# Side-chain substitutions in a minibinder against the kinase RsbT

The starting design was a 73-residue minibinder, lying with its first and third helices against the serine/threonine-protein kinase RsbT from the Terrabacteria group. All structures and binding effects described here were computed, not measured in a laboratory.

Target sequence: MENYTQEYNIERNDIANAGTVASLTKRALRKRGLSRDFIKQVTIGVYEAEINVVIHSYGGKVTVNITDDFVEVTFKDVGPGIPSIEQALTKGFSTASSYAIENGFGAGMGLPNIQAVSDEMELTSSEEGTYLHIKFNVNEDCYES

Starting binder: MVNFRLFMYEHLDDDMPEEEAVEKFEKNLVKFIAENYKKGRLKKLIKDEKDFKKLTDRKVKQFEEVLKIFSDD

Folding the sequences together gives this model.
Amino acid sequence: MENYTQEYNIERNDIANAGTVASLTKRALRKRGLSRDFIKQVTIGVYEAEINVVIHSYGGKVTVNITDDFVEVTFKDVGPGIPSIEQALTKGFSTASSYAIENGFGAGMGLPNIQAVSDEMELTSSEEGTYLHIKFNVNEDCYES
Amino acid sequence: MVNFRLFMYEHLDDDMPEEEAVEKFEKNLVKFIAENYKKGRLKKLIKDEKDFKKLTDRKVKQFEEVLKIFSDD
């Protein structure tokens, strides 16, 4: 099947549209005949990462690339970055503000959730922005039977 | 900290009607919050019974939004 490539812009604090990239990626995977379990796995990873751009960054871009062999998604935001990537990947670690905690975003659990569902995860961050690349391998078990 | 979103993902079931999924989630959520509170978590969010209800209602609403994103349609 032909490769699928789409690019999306995510605005800071655009909570009303949070989940749009995840939903559109899910639809693209459905059209390719991928299984509900695989689509759920990808959708979790994309949704968690999309929320991070909306809630914890100044906004950014998402690139979705789907081939017969993999799904890869790249998130590149424009700041303010993650102070310690090592700590952010530790379960229970959070730098969330009191306001974020009160609205249900009380844990930096997004990164561990993303890592748990992706086959590959590359994360770099600075004050200029965070780069997150996640990849999901496609094999015969990933298709609808 | 408490991972409410992972708890929500564990309650996604494509074979269950959405109303039934929400009812099951709410029942399990009450227990999940109580267990975490007993372990010393959520103290900033839950100071009395009104806060417990408020948190529960907010998480049920969030689960309904997650269901819409993850639906087959």
């Amino acid at each position: 099947m032909e490769n699928y490539t789409q690019e999306y812009n995510i605005e800071r604090n655009d909570i009303a549209n949070a989940g749009t990239v995840a939903s559109l990626t899910k639809r693209a995977l459905r059209k390719r005949g991928l299984s509900r379990d695989f689509i759920k796995q990808v959708t979790i990873g994309v949704y968690e990462a999309e929320i991070n751009v909306v809630i914890h960054s100044y906004g950014g871009k998402v690139t979705v690339n789907i081939t017969d062999d993999f799904v890869e998604v790249t998130f590149k935001d424009v700041g303010p970055g993650i102070p310690s990537i090592e700590q952010a990947l530790t379960k229970g670690f959070s730098t969330a503000s009191s306001y974020a905690i009160e609205n249900g975003f009380g844990a930096g659990m997004g990164l561990p959730n993303i890592q748990a569902v992706s086959d590959e995860m590359e994360l770099t961050s600075s004050e200029e922005g965070t780069y997150l690349h996640i990849k999901f391998n496609v094999n015969e078990d990933c298709y609808e039977s | 900290m408490v991972n409410f979103r992972l708890f929500m993902y564990e309650h996604l079931d494509d074979d269950m009607p959405e109303e039934e999924a929400v009812e099951k989630f709410e029942k399990n959520l009450v227990k999940f919050i109580a267990e975490n509170y007993k372990k010393g978590r959520l103290k900033k969010l839950i100071k009395d019974e009104k806060d417990f209800k408020k948190l529960t209602d907010r998480k049920v609403k969030q689960f309904e939004e997650v269901l819409k994103i993850f639906s087959d349609d």

On binder helix 1, Arg5 formed a salt bridge with target Glu48. Tyr9 hydrogen-bonded to the same glutamate and rested against target Ile44 and Tyr47, while the following loop reached target Lys40 and Arg36. On binder helix 3, Ile69 and Phe70 covered target Thr43, Ile44 and Tyr47. The binder's N-terminus lay against target Gly106, Met109 and Asn113.

Each variant was made from the best design so far and compared with it. Substitutions always refer to the binder.

## 1. N3Q/L12V

Asn3, in the N-terminal loop, had touched target Met109 and hydrogen-bonded to Asn113. Leu12, in the loop after helix 1, had rested on target Lys40. Predicted affinity was lower, and the starting design was retained.

Gln3 only grazed target Lys91 and Asn113, without the hydrogen bond. Val12 kept a backbone hydrogen bond to target Lys40 but no longer packed against it. Either the longer amide or the shorter hydrophobic side chain could have been responsible.

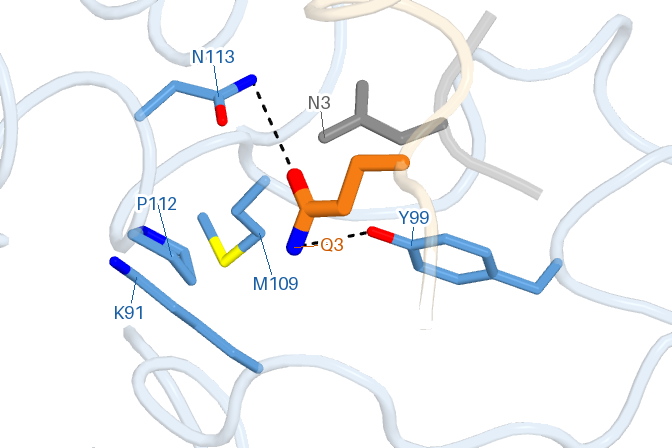
N3Q near target Lys91, Met109 and Asn113, with the old side chain in gray, the new one in orange and target residues in blue. In every panel, a dashed line is a polar contact in that particular model; the discussion ignores those that don't recur across predictions.

## 2. R58A

Arg58, on helix 3, had made only marginal contact with target Glu102. The variant scored level with the starting design and was not adopted.

Ala58 brushed target Glu102 and Gly104. The arginine had formed no salt bridge with the nearby glutamate, so removing its charge probably cost little.

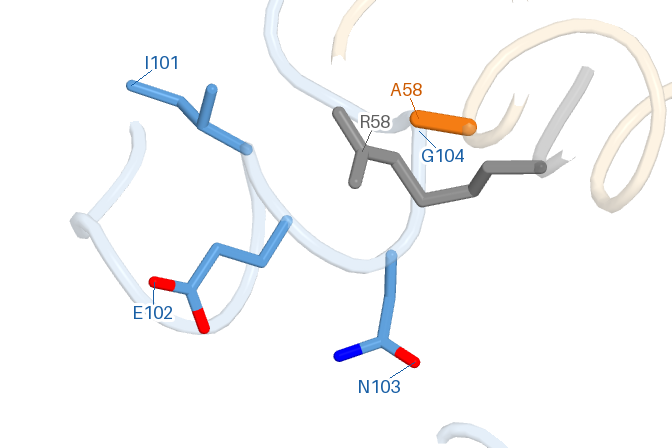
R58A beside target Ile101, Glu102, Asn103 and Gly104.

## 3. M1P/I69V

Met1 had lain on target Gly106. Ile69, near the end of helix 3, had packed against target Tyr47, with its backbone hydrogen-bonded to Lys26. The pair came out ahead in the prediction, and both substitutions were carried forward.

Pro1 settled against target Lys91 and Gly92. Val69 preserved the isoleucine's contacts and added target Gly19. Being one carbon smaller, valine may have let the helix sit closer to this glycine, although the comparison did not separate the two changes.

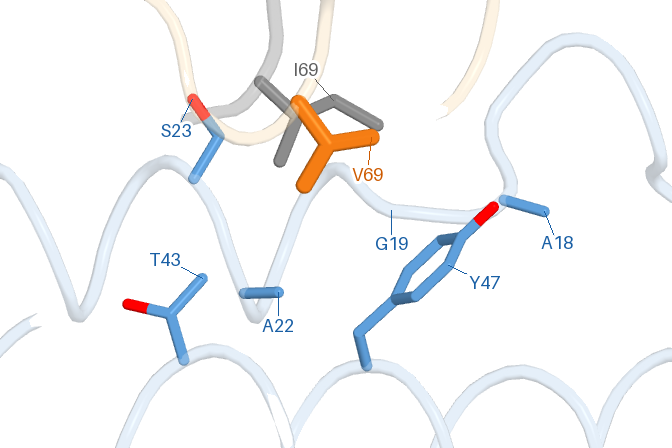
I69V among target Gly19, Ala22, Ser23, Thr43 and Tyr47.

## 4. E65H

Glu65, one helical turn before Val69, had no persistent contact with the target. The histidine variant was superior by the score and became the best design so far.

His65 packed against target Ala18, Tyr47 and Phe105, and hydrogen-bonded to both Tyr47 and the Ala18 backbone. Binder Lys61 also gained a hydrogen bond to target Asn103. An imidazole ring offers a flat face together with polar nitrogens, which plausibly suited this partly aromatic, partly polar site better than a carboxylate.

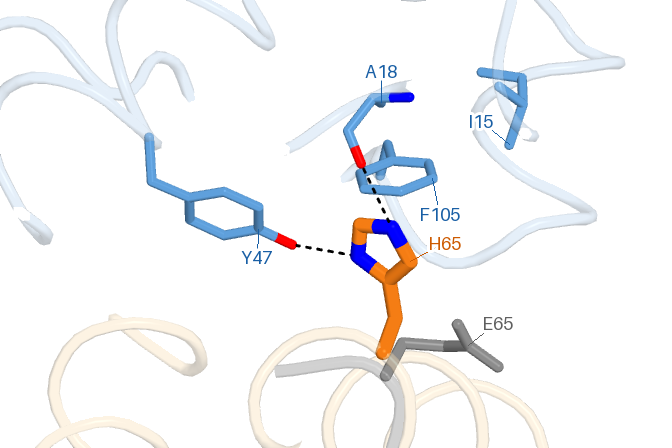
E65H with target Ile15, Ala18, Tyr47 and Phe105.

## 5. R58A

In the design containing His65, Arg58 leaned on target Ile101. Replacing it left predicted affinity essentially unchanged, and the arginine stayed.

Ala58 gave up that packing and only skimmed target Glu102. The contact with Ile101 thus appeared to contribute little.

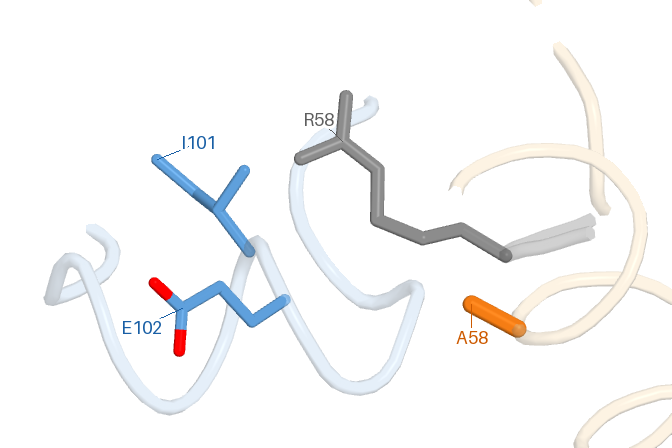
R58A near target Ile101 and Glu102.

## 6. K61G

Lys61, on helix 3, had been hydrogen-bonded to target Asn103. This variant scored below the best design so far and was dropped.

Gly61 made no lasting contact with the target. The missing hydrogen bond was a likely cause, and glycine's flexibility may also have weakened the helix.

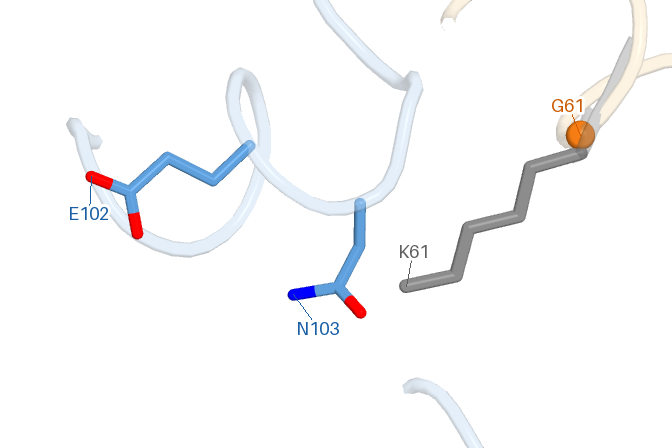
K61G opposite target Glu102 and Asn103.

## 7. L12F/V69A

Leu12 had packed on target Lys40. Val69 had sat against target Gly19 and Tyr47, with a backbone hydrogen bond to Lys26. Predicted affinity was much lower, and neither substitution was kept.

Phe12 made only glancing contact with target Lys26 and Lys40. Ala69 still touched Gly19 and Tyr47 but lost the bond to Lys26, and binder Asp14 switched its salt bridge from target Arg36 to Lys26. These changes suggested a shifted pose, which either substitution might have caused.

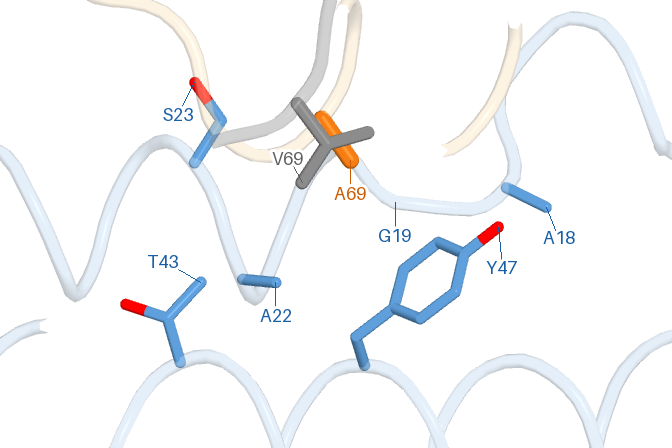
V69A amid target Ala18, Gly19, Ala22, Ser23 and Tyr47.

## 8. Y9F/K61R

Tyr9 had lain across target Ile44, Tyr47 and Glu48, hydrogen-bonding to the glutamate, while Lys61 had bonded to target Asn103. The variant came out far behind in the prediction and was set aside.

Phe9 retained the packing but, lacking a hydroxyl, lost the bond to target Glu48. Arg61 lost the bond to target Asn103 and scarcely reached Glu102. Both conservative changes therefore removed a polar interaction. The penalty exceeded that of K61G, hinting that the tyrosine hydroxyl mattered, but Y9F was not tested alone.

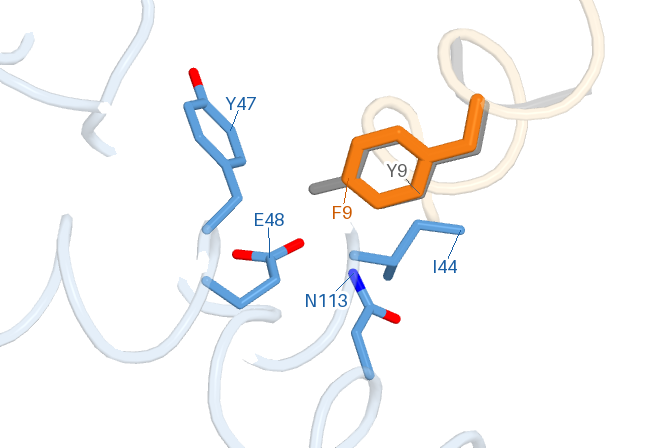
Y9F beside target Ile44, Tyr47, Glu48 and Asn113.

## 9. V69A

Val69, which contacted target Gly19, Tyr47 and Lys26, was here shortened with Leu12 left in place. The result was markedly inferior by the score, so valine was retained.

Ala69 again stayed against target Gly19 and Tyr47 without the backbone bond to Lys26. A new hydrogen bond from binder His65 to the backbone of target Ile15 did not compensate. This substitution alone was enough for a large penalty, probably because a methyl group underfilled the site and let the helix end shift.

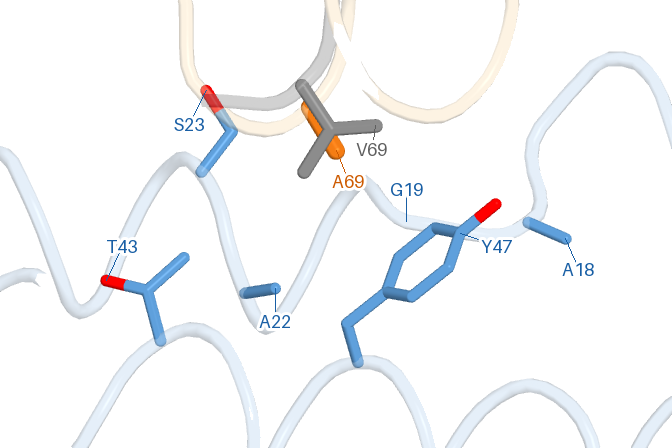
V69A facing target Gly19, Ala22, Thr43 and Tyr47.

## 10. P1W/R58A

Pro1 had rested on target Lys91, and Arg58 on target Ile101. The pair scored about the same as the best design so far and was not carried forward.

Trp1 spread over target Lys91, Gly92 and Ala107, whereas Ala58 had no stable contact. Binder Lys59 gained packing on target Gly104, and Lys61 lost its bond to target Asn103. The larger ring brought no net benefit, perhaps because contacts at a mobile chain end were worth little or because gains and losses cancelled.

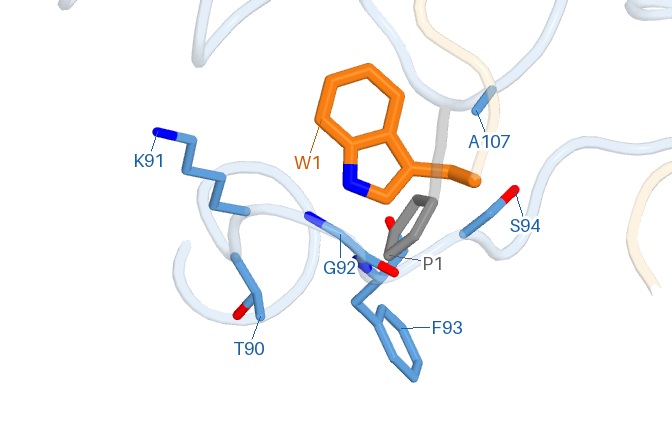
P1W alongside target Lys91, Gly92, Phe93 and Ala107.

## 11. R5L/R58W

Arg5, on helix 1, had formed a salt bridge with target Glu48, and Arg58 had touched target Ile101. The variant scored far below the best design so far and was discarded.

Leu5 still packed on target Glu48 but could not pair with its charge. Trp58 hydrogen-bonded to the backbone of target Ile101 and covered Gly104, Phe105 and Gly106. Elsewhere, binder Tyr9 lost its packing on target Tyr47, and binder Asp15 its salt bridge with target Arg36. Leaving Glu48 without its charged partner was a plausible cause, though the bulky tryptophan could also have displaced the binder.

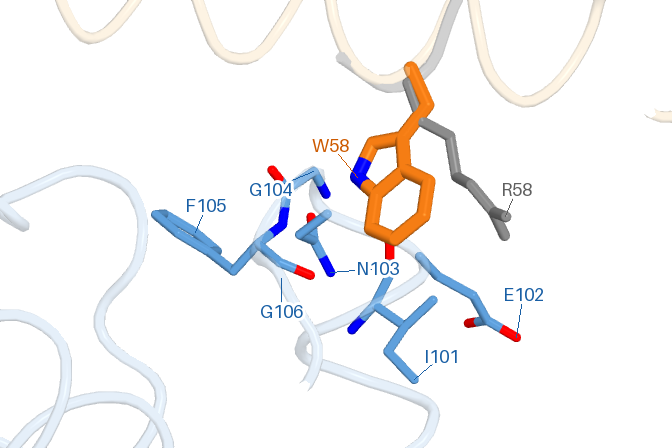
R58W next to target Ile101, Gly104, Phe105 and Gly106.

## 12. V69H

Histidine replaced Val69, the residue lying against target Gly19 and Tyr47. Predicted affinity was far lower, and the variant was not kept.

The model could not place the binder with confidence, so no new contacts could be assigned. A polar ring may have been too large for the space that valine occupied.

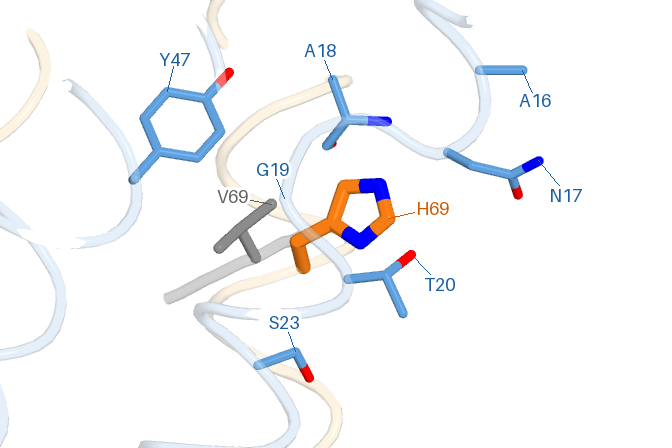
V69H with target Ala18, Gly19, Ser23 and Tyr47.

## 13. R41K

Binder Arg41 lay in a loop and had no sustained contact with the target. The prediction showed no real difference, and arginine was retained.

Lys41 likewise stayed clear of the target. Exchanging one positive side chain for another outside the interface would be expected to matter little.

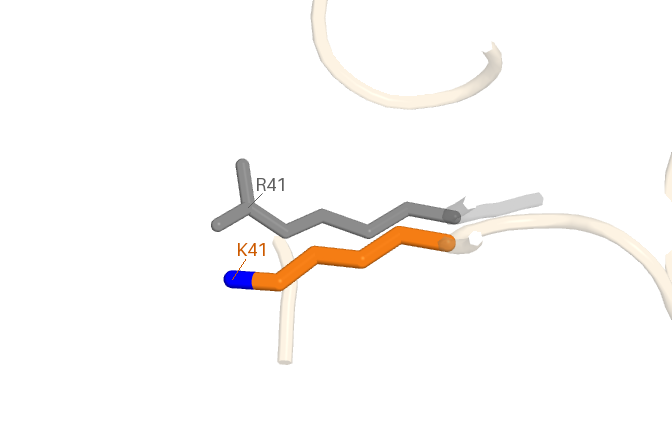
R41K, with no target residue close enough to be drawn.

## 14. P1H/N3W

Pro1 had touched target Lys91, and Asn3 had hydrogen-bonded to target Asn113. This combination finished well behind in the prediction, with a large loss, and was dropped.

His1 had no consistent contact, and Trp3 merely grazed target Lys91. Binder Leu6 now packed on target Asn113, but the hydrogen bond from position 3 was gone. That bond had also disappeared in N3Q/L12V, suggesting a preference for the short amide, although neither variant changed Asn3 alone.

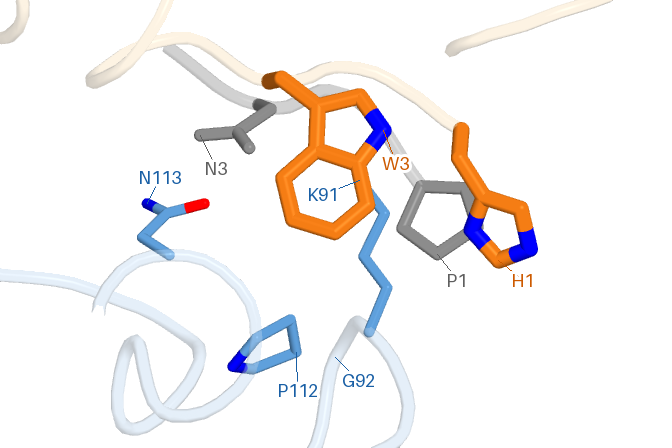
P1H/N3W near target Lys91, Gly92, Pro112 and Asn113.

## 15. V69Y

Tyrosine was introduced in place of Val69, which had contacted target Gly19, Tyr47 and Lys26. By the score the variant was greatly inferior, and valine stayed.

Tyr69 lay along target Ala18, Gly19, Thr20 and Ser23 and hydrogen-bonded to the Ala16 backbone, abandoning Tyr47 and Lys26. Binder Asn3 lost its bond to target Asn113, and binder Asp14 traded target Arg36 for Lys26. The ring apparently did not fit the valine's site, and its new contacts came with disruption across the interface.

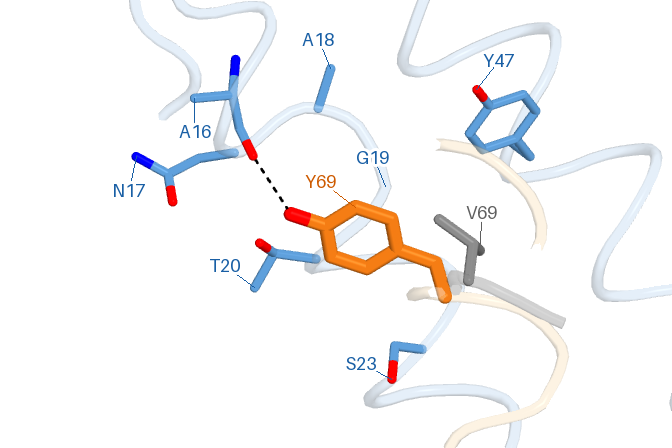
V69Y with target Ala16, Ala18, Gly19, Thr20, Ser23 and Tyr47.

## 16. P1E

Pro1, which packed on target Lys91, was exchanged for glutamate. The variant was on a par with the best design so far in the prediction and was not adopted.

Glu1 touched target Gly92 and formed no salt bridge with Lys91. Together with the tryptophan result, this suggested that the first position tolerated quite different side chains.

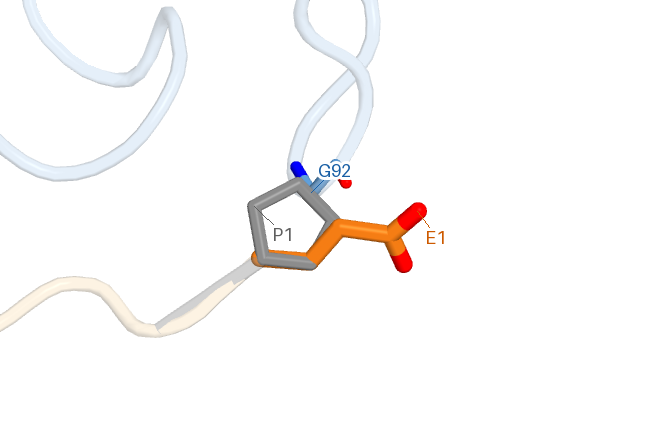
P1E beside target Gly92, with the old binder laid onto the new pose.

## 17. V69I

This substitution restored the original isoleucine where Val69 met target Gly19, Tyr47 and Lys26. Predicted affinity was lower, so valine was kept.

Ile69 preserved those contacts and added target Ser23. However, binder His65 lost its packing on target Ala18 and its bond to Tyr47, and binder Lys61 lost its bond to target Asn103. The extra carbon probably nudged helix 3 out of position. The result supported I69V as a contributor to the gain from M1P/I69V, although His65 had been absent then.

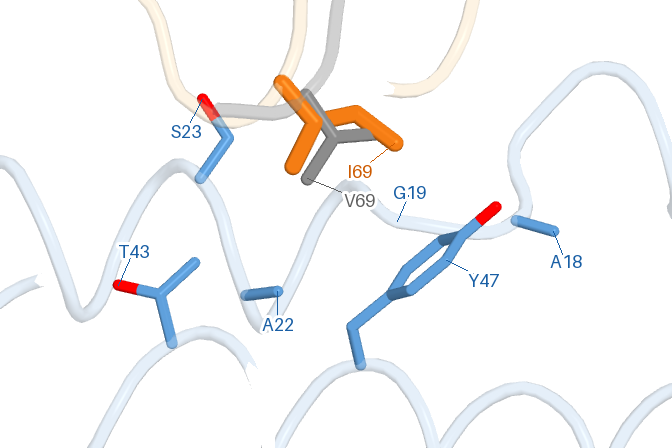
V69I among target Ala18, Gly19, Ser23 and Tyr47.

## 18. R58A/Q62M

Arg58 had packed on target Ile101. Gln62, a turn further along helix 3, had touched target Gly104 and hydrogen-bonded to its backbone. The variant scored above the best design so far, and both substitutions were kept.

Met62 gave up the hydrogen bond and packed against target Tyr47, Gly104 and Phe105, while Ala58 only skirted the target from Ile101 to Gly104. Binder Pro1 and Asn3 also gained contact with target Met109, and binder Arg5 with target Ile51. Because R58A alone had been neutral, the gain most likely came from the flexible, nonpolar methionine fitting against the aromatic rings, though Q62M was not tested separately.

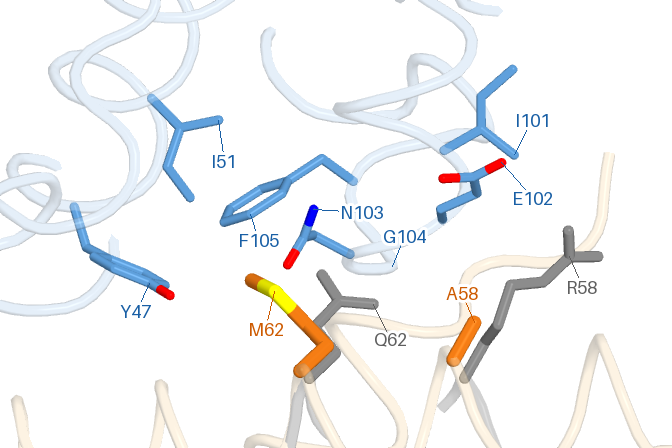
R58A/Q62M with target Tyr47, Ile101, Gly104 and Phe105.

## The final design and what the target favors

The best design overall carried M1P/R58A/Q62M/E65H/I69V. Its predicted affinity was much higher than that of the starting design, and its interface was modelled with confidence.

Final binder: PVNFRLFMYEHLDDDMPEEEAVEKFEKNLVKFIAENYKKGRLKKLIKDEKDFKKLTDAKVKMFEHVLKVFSDD

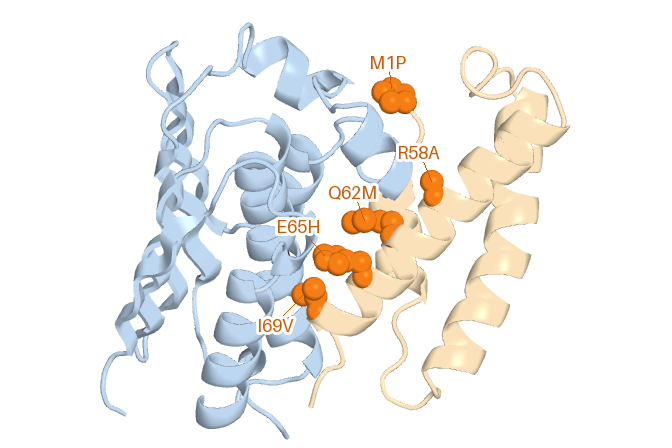
The final complex, with the target in pale blue, the binder in pale orange and the side chains that differ from the start as orange spheres.

The predictions favored a binder that enclosed target Tyr47, here with Tyr9, Met62, His65, Val66, Val69 and Phe70. Position 69 was sharply selective for a small, branched hydrophobic residue: valine scored above isoleucine and far above alanine, histidine and tyrosine. Position 65 favored a ring able both to pack and to hydrogen-bond, and position 62 appeared to favor a flexible nonpolar chain reaching target Phe105.

Around this core, the predictions favored keeping binder Arg5 and Tyr9 paired with target Glu48, binder Asn3 with target Asn113, binder Lys61 with target Asn103, and binder Leu12 against target Lys40. Of these, only Lys61 was changed in isolation. Binder positions 1, 41 and 58 tolerated at least some substitution. The changes to avoid, according to the predictions, were overfilling or underfilling the site beside target Gly19 and stripping target Glu48 of its polar partners, even when a larger side chain made new contacts elsewhere.